Substitutions in a minibinder against serine acetyltransferase

The target is serine acetyltransferase from Flavobacteriaceae, possibly a single domain of it: MKKLKFYLKHYLMNSHLKRFEKIVLANHPEVVEDVQITYGLRGCDERKTNFSERFKHLMKYYPEFVYVFQWRTGLLKSSRLKSLFKYTDYQCKIFKSTKIEGGMACYHPYASVINAKNIGRNFEFRNSITIGNKSNDNRLIPTIGDNVKIGANACIIGDIKIGNNVIIGAGSIVVRDVPNNVVVAGNPARVIKALE

The starting design is a 78-residue minibinder: GEELDEDFAEWFFKNFDRAVEQGDEEALNELREIFKKHPPKGDEDDDDDDDDDKVDEVLRELKKIFKKAEKKNKKKKQ

This is the structural model for those sequences.
Amino acid sequence: MKKLKFYLKHYLMNSHLKRFEKIVLANHPEVVEDVQITYGLRGCDERKTNFSERFKHLMKYYPEFVYVFQWRTGLLKSSRLKSLFKYTDYQCKIFKSTKIEGGMACYHPYASVINAKNIGRNFEFRNSITIGNKSNDNRLIPTIGDNVKIGANACIIGDIKIGNNVIIGAGSIVVRDVPNNVVVAGNPARVIKALE
Amino acid sequence: GEELDEDFAEWFFKNFDRAVEQGDEEALNELREIFKKHPPKGDEDDDDDDDDDKVDEVLRELKKIFKKAEKKNKKKKQ
Repeated sequence: MKKLKFYLKHYLMNSHLKRFEKIVLANHPEVVEDVQITYGLRGCDERKTNFSERFKHLMKYYPEFVYVFQWRTGLLKSSRLKSLFKYTDYQCKIFKSTKIEGGMACYHPYASVINAKNIGRNFEFRNSITIGNKSNDNRLIPTIGDNVKIGANACIIGDIKIGNNVIIGAGSIVVRDVPNNVVVAGNPARVIKALE
Repeated sequence: GEELDEDFAEWFFKNFDRAVEQGDEEALNELREIFKKHPPKGDEDDDDDDDDDKVDEVLRELKKIFKKAEKKNKKKKQ
């Protein structure tokens, strides 16, 4: 009985993946970029260059990608579908109003809260981060550029601008604008290194 | 492509669970024969993106099995 149920799950999963792929290619170009970034970051087999293979592989084996997929698409519409794809409730809240460009990736995003005006391409984050307003005013929320990586337990607060190609060190408290091409760390966060 | 809604997966699992609970060996044996003919492939062993048509074929056969089982259950209730 467990073997038969496993086989049934296998075919139902692959049938839904076929449908999801069609929807992604038609309606969600940002997910195409998410697949490309996550596939590389996870050290998957780069010899597989076909999008369909990469997408299906991430949906089957990488819960953090399934989380990103669900946040972008909402296609796991039932508890049965969520169970079929092993969707994980990370207790992570990305506000629906936060616009995030393609190439989002996360690692164990437990207990993260993300509220920003805009976040650019290739956004990478870890657990327990806070991106949010200052003084309970939702007009005072950050704008974040491209290629920003945020370490675990960092906070980015207020109507500030984070530039492009920025690494925010773990545990950092960012309350001022951050220029392009830097690493910032500390409380309050300061530039500690220039990037190329 | 055929539209899949949230009831699609639920319908299959509902029928599978019913077959197990009721000991519907005809349905369960038909499932075993379908999976014997079309064993699932492991992703590690297959580098090709294949089998969308195979997946569709298998699902059509599974639908036939469970539709037959549903008719049998309605007949018992009458």

The site centres on the target's helical N-terminal stretch, where Leu4, Tyr7, Leu8, Tyr11 and Leu12 form a hydrophobic face bordered by Lys5, Lys18 and, from further along the chain, Lys56 and Arg80. The binder meets it with three helices and their adjoining loops. All structures and effects on binding are computed rather than measured, reflecting how a structure predictor judges each interface.

The first mutant combines Phe13Leu, Lys14Asp and His38Tyr. In the binder's first helix, Phe13 rests against target Lys5, Leu8, Lys9, Leu12 and Arg80, while Lys14 has no lasting partner; loop residue His38 makes a backbone hydrogen bond to target Tyr11. The modelled interface improves, and all three substitutions are carried forward. Leu13 keeps the old packing except with Lys5, Tyr38 keeps the hydrogen bond, and Asp14 takes over from binder Glu10 in a salt bridge to Arg80. Binder Glu6 and Asp43 also reach target Lys77 and Tyr61, respectively. Reversing a positive charge near Arg80 plausibly helps, though no substitution is isolated.

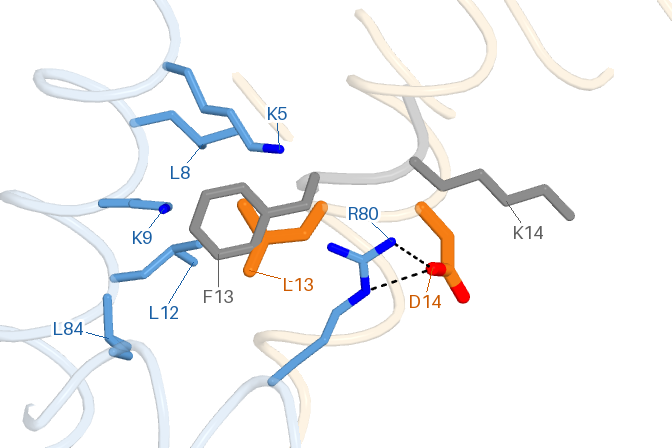
Phe13Leu and Lys14Asp near target Leu8, Leu12 and Arg80, with old side chains gray, new ones orange and target residues blue. In every panel, a dashed line is a polar contact in that particular model; a bond that most other predictions lack is treated as absent in the text.

Next come Glu3Asp, Glu10Asp and Arg18Ile. Of the original residues, only Glu10 steadily touches the target, at Arg80. Predicted binding is much weaker, and the binder cannot be placed reliably. The contacts do not explain why.

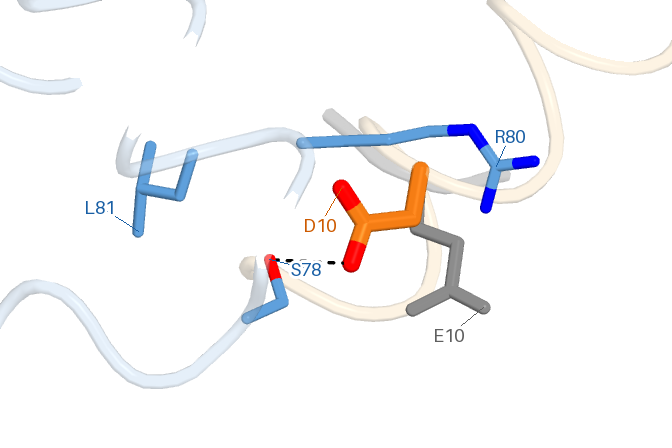
Glu10Asp beside target Ser78, Arg80 and Leu81.

Asp5Trp and Leu28Ile alter a loop residue with a backbone hydrogen bond to target Arg19 and a second-helix residue lying against target Met1. The modelled interface deteriorates sharply, leaving no trustworthy arrangement. The bulky indole may not fit, or the β-branched isoleucine may unsettle its helix.

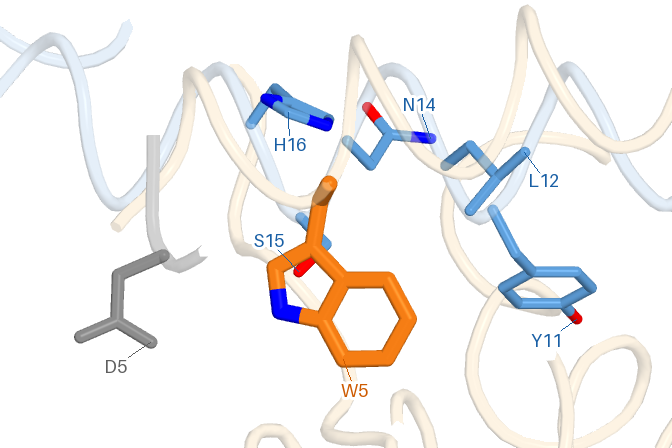
Asp5Trp, overlaid on the earlier pose, near target Leu12, Ser15 and His16.

Asp7Leu is paired with Pro40Trp. Binder Asp7 hydrogen-bonds to target Ser78 and touches Leu81, while Pro40 sits against target Tyr7, His10 and Tyr11. The pair is predicted to impair binding severely, and the docking becomes uncertain. Leucine cannot form side-chain hydrogen bonds, and tryptophan lacks proline's compact, rigid ring, so either could be responsible.

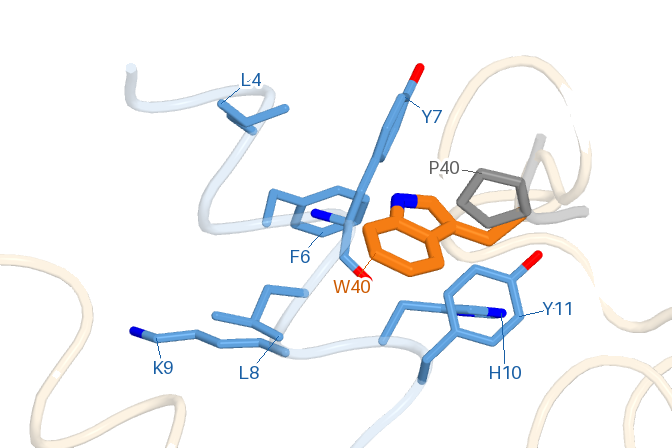
Pro40Trp, superimposed on the earlier pose, with target Tyr7, His10 and Tyr11.

Asp5Asn and Asp43Asn neutralize loop residues that make backbone hydrogen bonds to target Arg19 and Tyr61, respectively. Predicted binding is essentially unchanged, and the mutant is not kept. Both bonds disappear, which suggests that neither contributes much.

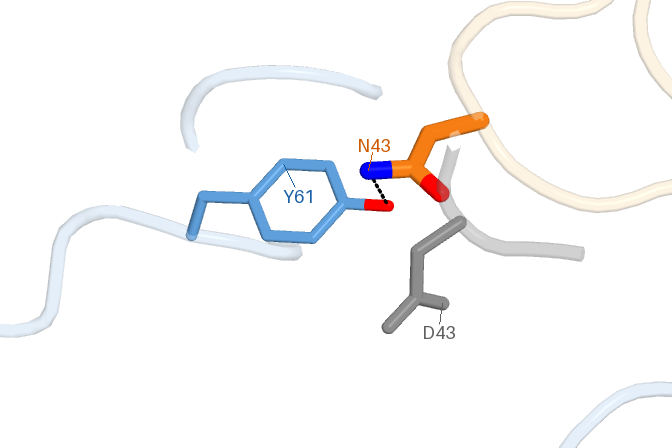
Asp43Asn with target Tyr61.

Another mutant carries Phe16Val, Asp50Gly and Val55Met. Binder Phe16 covers target Leu4, Lys5 and Leu8, Asp50 hydrogen-bonds to target His10, and third-helix Val55 meets target Tyr11, Asn14 and Ser15. It is predicted to bind far more weakly, with no dependable placement. Valine may leave a gap on the hydrophobic face, although a looser loop or a crowded methionine could also contribute.

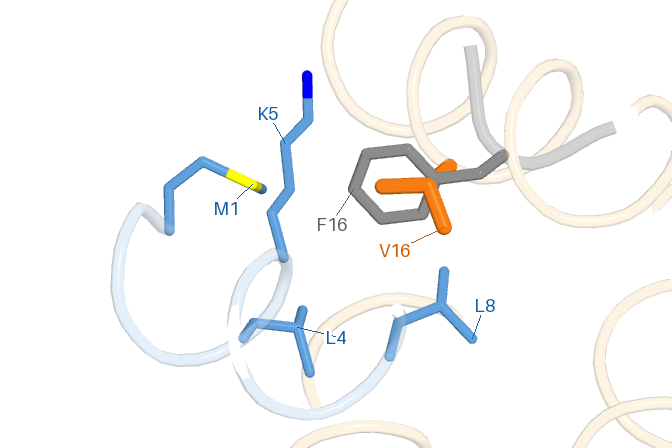
Phe16Val facing target Leu4, Lys5 and Leu8.

Phe35Tyr and Pro40Lys act on adjoining patches: second-helix Phe35 nestles among target Leu4, Tyr7, Leu8 and Tyr11, and Pro40 touches target Tyr7, His10 and Tyr11. The modelled interface deteriorates greatly, and its geometry is unresolved. A likely cost is putting a hydroxyl or a charge against largely nonpolar surface.

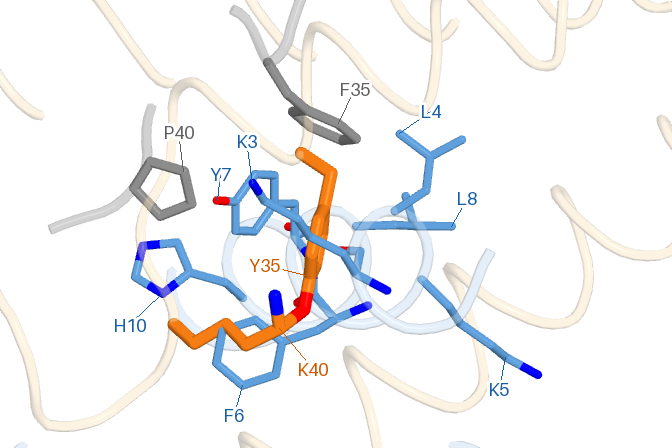
Phe35Tyr and Pro40Lys, overlaid on the earlier pose, near target Leu4, Tyr7, Leu8 and His10.

Phe35Met changes the same ring, this time alongside Asp52Phe, where the third-helix aspartate touches target Lys18. Predicted binding falls steeply. Phe52 still meets Lys18, but Met35 retains only target Tyr7, binder Tyr38 shifts its backbone bond from Tyr11 to Tyr7, and binder Asp7 loses contacts with Ser78 and Leu81. Methionine probably fills the space less well than a flat ring, though removing an acid beside lysine may also hurt.

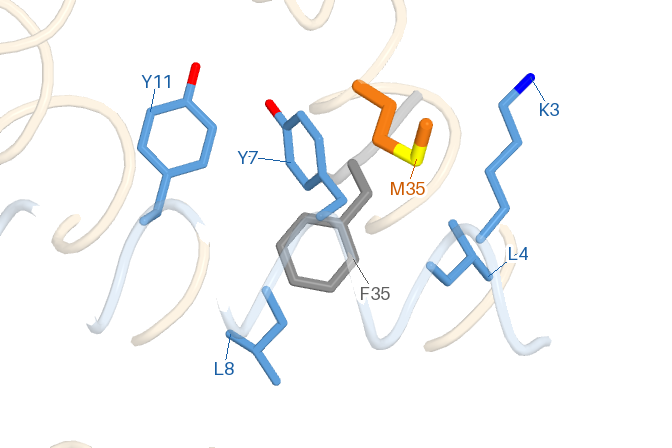
Phe35Met with target Leu4, Tyr7, Leu8 and Tyr11.

Asp14Glu, Leu28Arg and Leu31Met involve the salt bridge to target Arg80 and the second helix's packing against target Met1 and Leu4. Together they are predicted to impair binding greatly, and no clear binding mode emerges. Arginine in a hydrophobic position is the most drastic change, making it a suspect but not a proven cause.

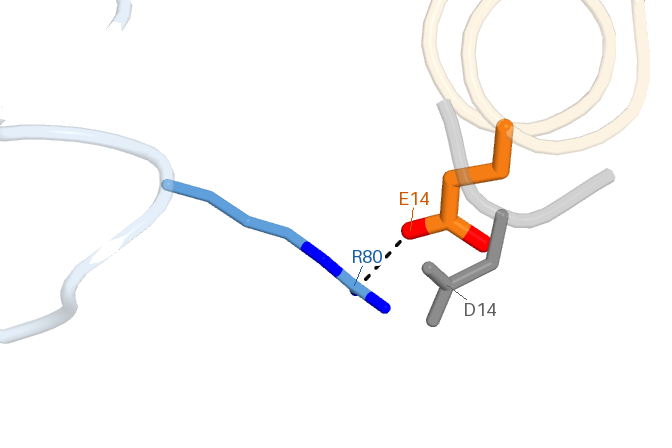
Asp14Glu beside target Arg80.

Leu31Met then appears with Asp52Asn; the old residues touch target Leu4 and Lys18, respectively. The modelled interface holds level, so the best design so far stands. Both contacts persist, and binder Leu28 and Leu59 add packing against target Leu4 and Leu12. Methionine thus seems tolerated at 31, pointing to Leu28Arg or Asp14Glu in the previous mutant, and the charge at 52 looks dispensable.

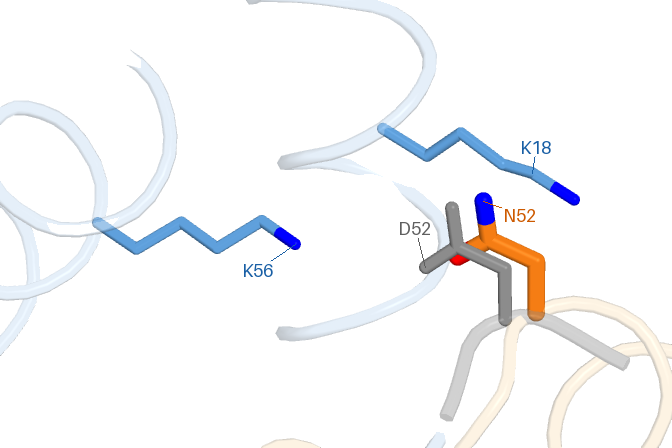
Asp52Asn near target Lys18 and Lys56.

Phe8Arg and Val55Leu replace a first-helix ring lying against target Leu12, Ser15, His16 and Arg19, and the valine beside target Tyr11, Asn14 and Ser15. Much weaker binding is predicted. Neither new residue keeps a steady contact, and binder Glu6 and Asp7 lose interactions too. Arginine may be repelled by this basic surface, or leucine may be too large for valine's place.

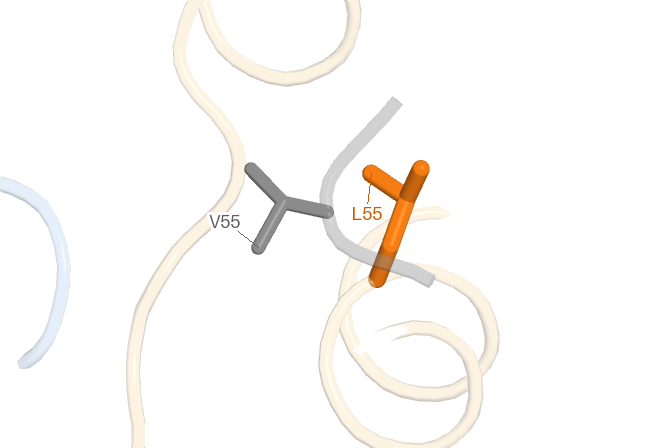
Val55Leu, with the earlier binder superimposed on the mutant's pose.

Glu10Asp returns with Gly42Phe. Binder Glu10 leans on target Arg80, and loop residue Gly42 has no regular contact. This mutant is predicted to bind more tightly and becomes the best design so far. Phe42 lies against target Phe6, Tyr7 and His10, while Asp10 stays on Arg80 and hydrogen-bonds to target Ser78. Binder Asp7 and Asp43 give up bonds to Ser78 and Tyr61. The added aromatic packing is an appealing explanation, but both substitutions may contribute. Asp10's acceptance here suggests that Glu3Asp or Arg18Ile caused the earlier drop.

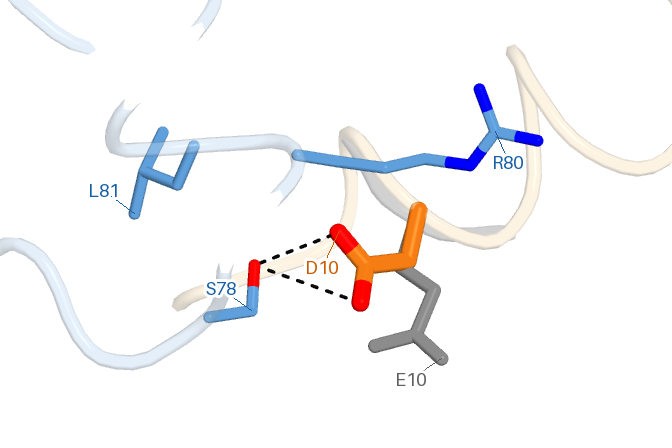
Glu10Asp with target Ser78, Arg80 and Leu81.

Leu13Phe, made with Glu25Leu, restores the starting residue where leucine touches target Leu8, Lys9, Leu12 and Arg80; binder Glu25 has no steady partner on the target. The modelled interface deteriorates. Phe13 regains Lys5 but leaves Leu8, and binder Asp10 and Leu31 lose their contacts with target Ser78 and Leu4. Together with the first mutant, this suggests that leucine fits better, although Glu25Leu could act through the fold.

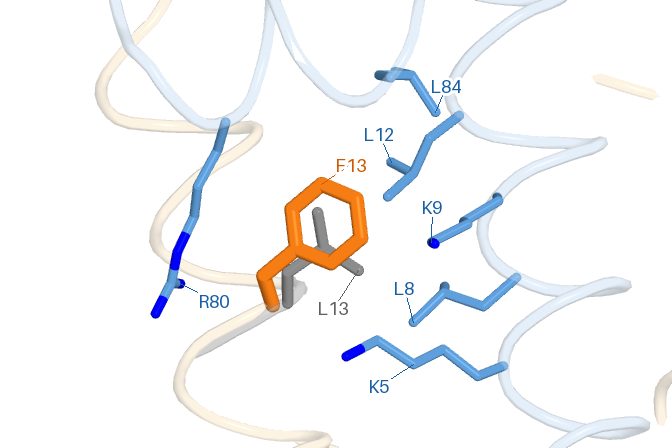
Leu13Phe among target Lys5, Leu8, Lys9, Leu12 and Arg80.

Asp45Ser and Asp51Ser remove charges from the binder's acidic loop, at positions without lasting target contact. Predicted binding stays about the same, and neither is retained. The serines also remain unengaged, so these side chains probably matter little.

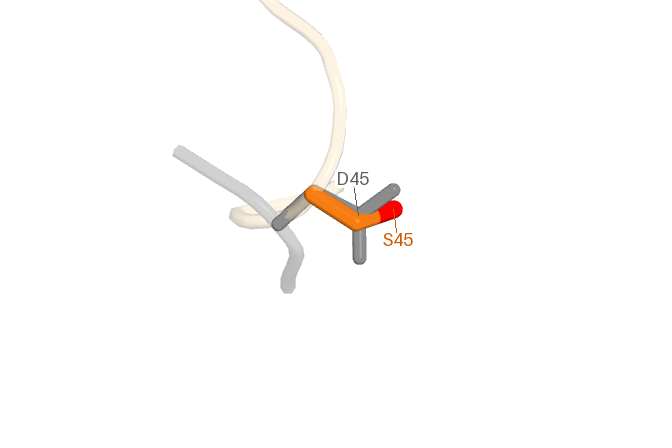
Asp45Ser in the binder.

Asp14Ser and Asp50Ile replace the acids that bond to target Arg80 and His10. The combination is predicted to impair binding. Ser14 only grazes Arg80, and Ile50 rests against target Tyr11 instead of bonding to His10. Binder Asp10 forms a salt bridge with Arg80 but releases Ser78, and binder Lys54 loses Tyr11. The new contacts apparently do not repay the lost polar ones.

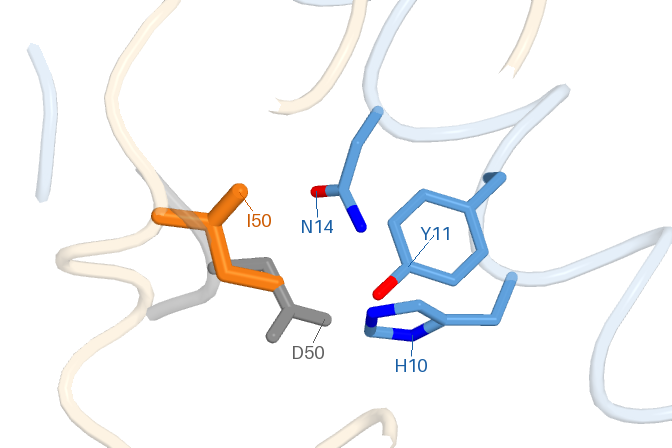
Asp50Ile near target His10, Tyr11 and Asn14.

The best design overall carries Glu10Asp, Phe13Leu, Lys14Asp, His38Tyr and Gly42Phe, and its confidently modelled interface is far better than the starting one: GEELDEDFADWFLDNFDRAVEQGDEEALNELREIFKKYPPKFDEDDDDDDDDDKVDEVLRELKKIFKKAEKKNKKKKQ

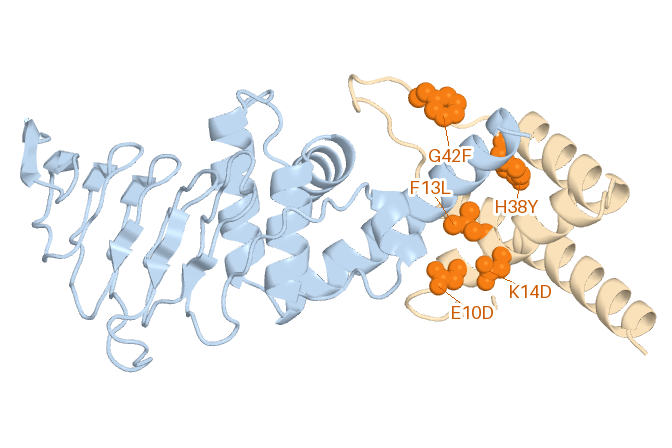
The final complex, with the target pale blue, the binder pale orange and side chains that differ from the start as orange spheres.

The predictions favor a binder that covers the target's hydrophobic face with closely fitted nonpolar side chains: phenylalanine at binder positions 8, 12, 16 and 35, leucine at 13, 28 and 59, leucine or methionine at 31, and valine at 55 and 58. In the loop, Pro40 and Phe42 extend that cover over target Phe6, Tyr7 and His10. Around the edge they favor acids, with binder Asp10, Asp14 and Asp17 near target Ser78, Arg80 and Lys5, and Asp50 at target His10. The charges at binder positions 5, 43, 45, 51 and 52 appear optional. The changes to avoid, each inferred from mutants with several substitutions, are shrinking or adding polarity to the central phenylalanines, putting positive charge at hydrophobic contacts, enlarging Pro40 or Val55, and removing the acids at 14 and 50.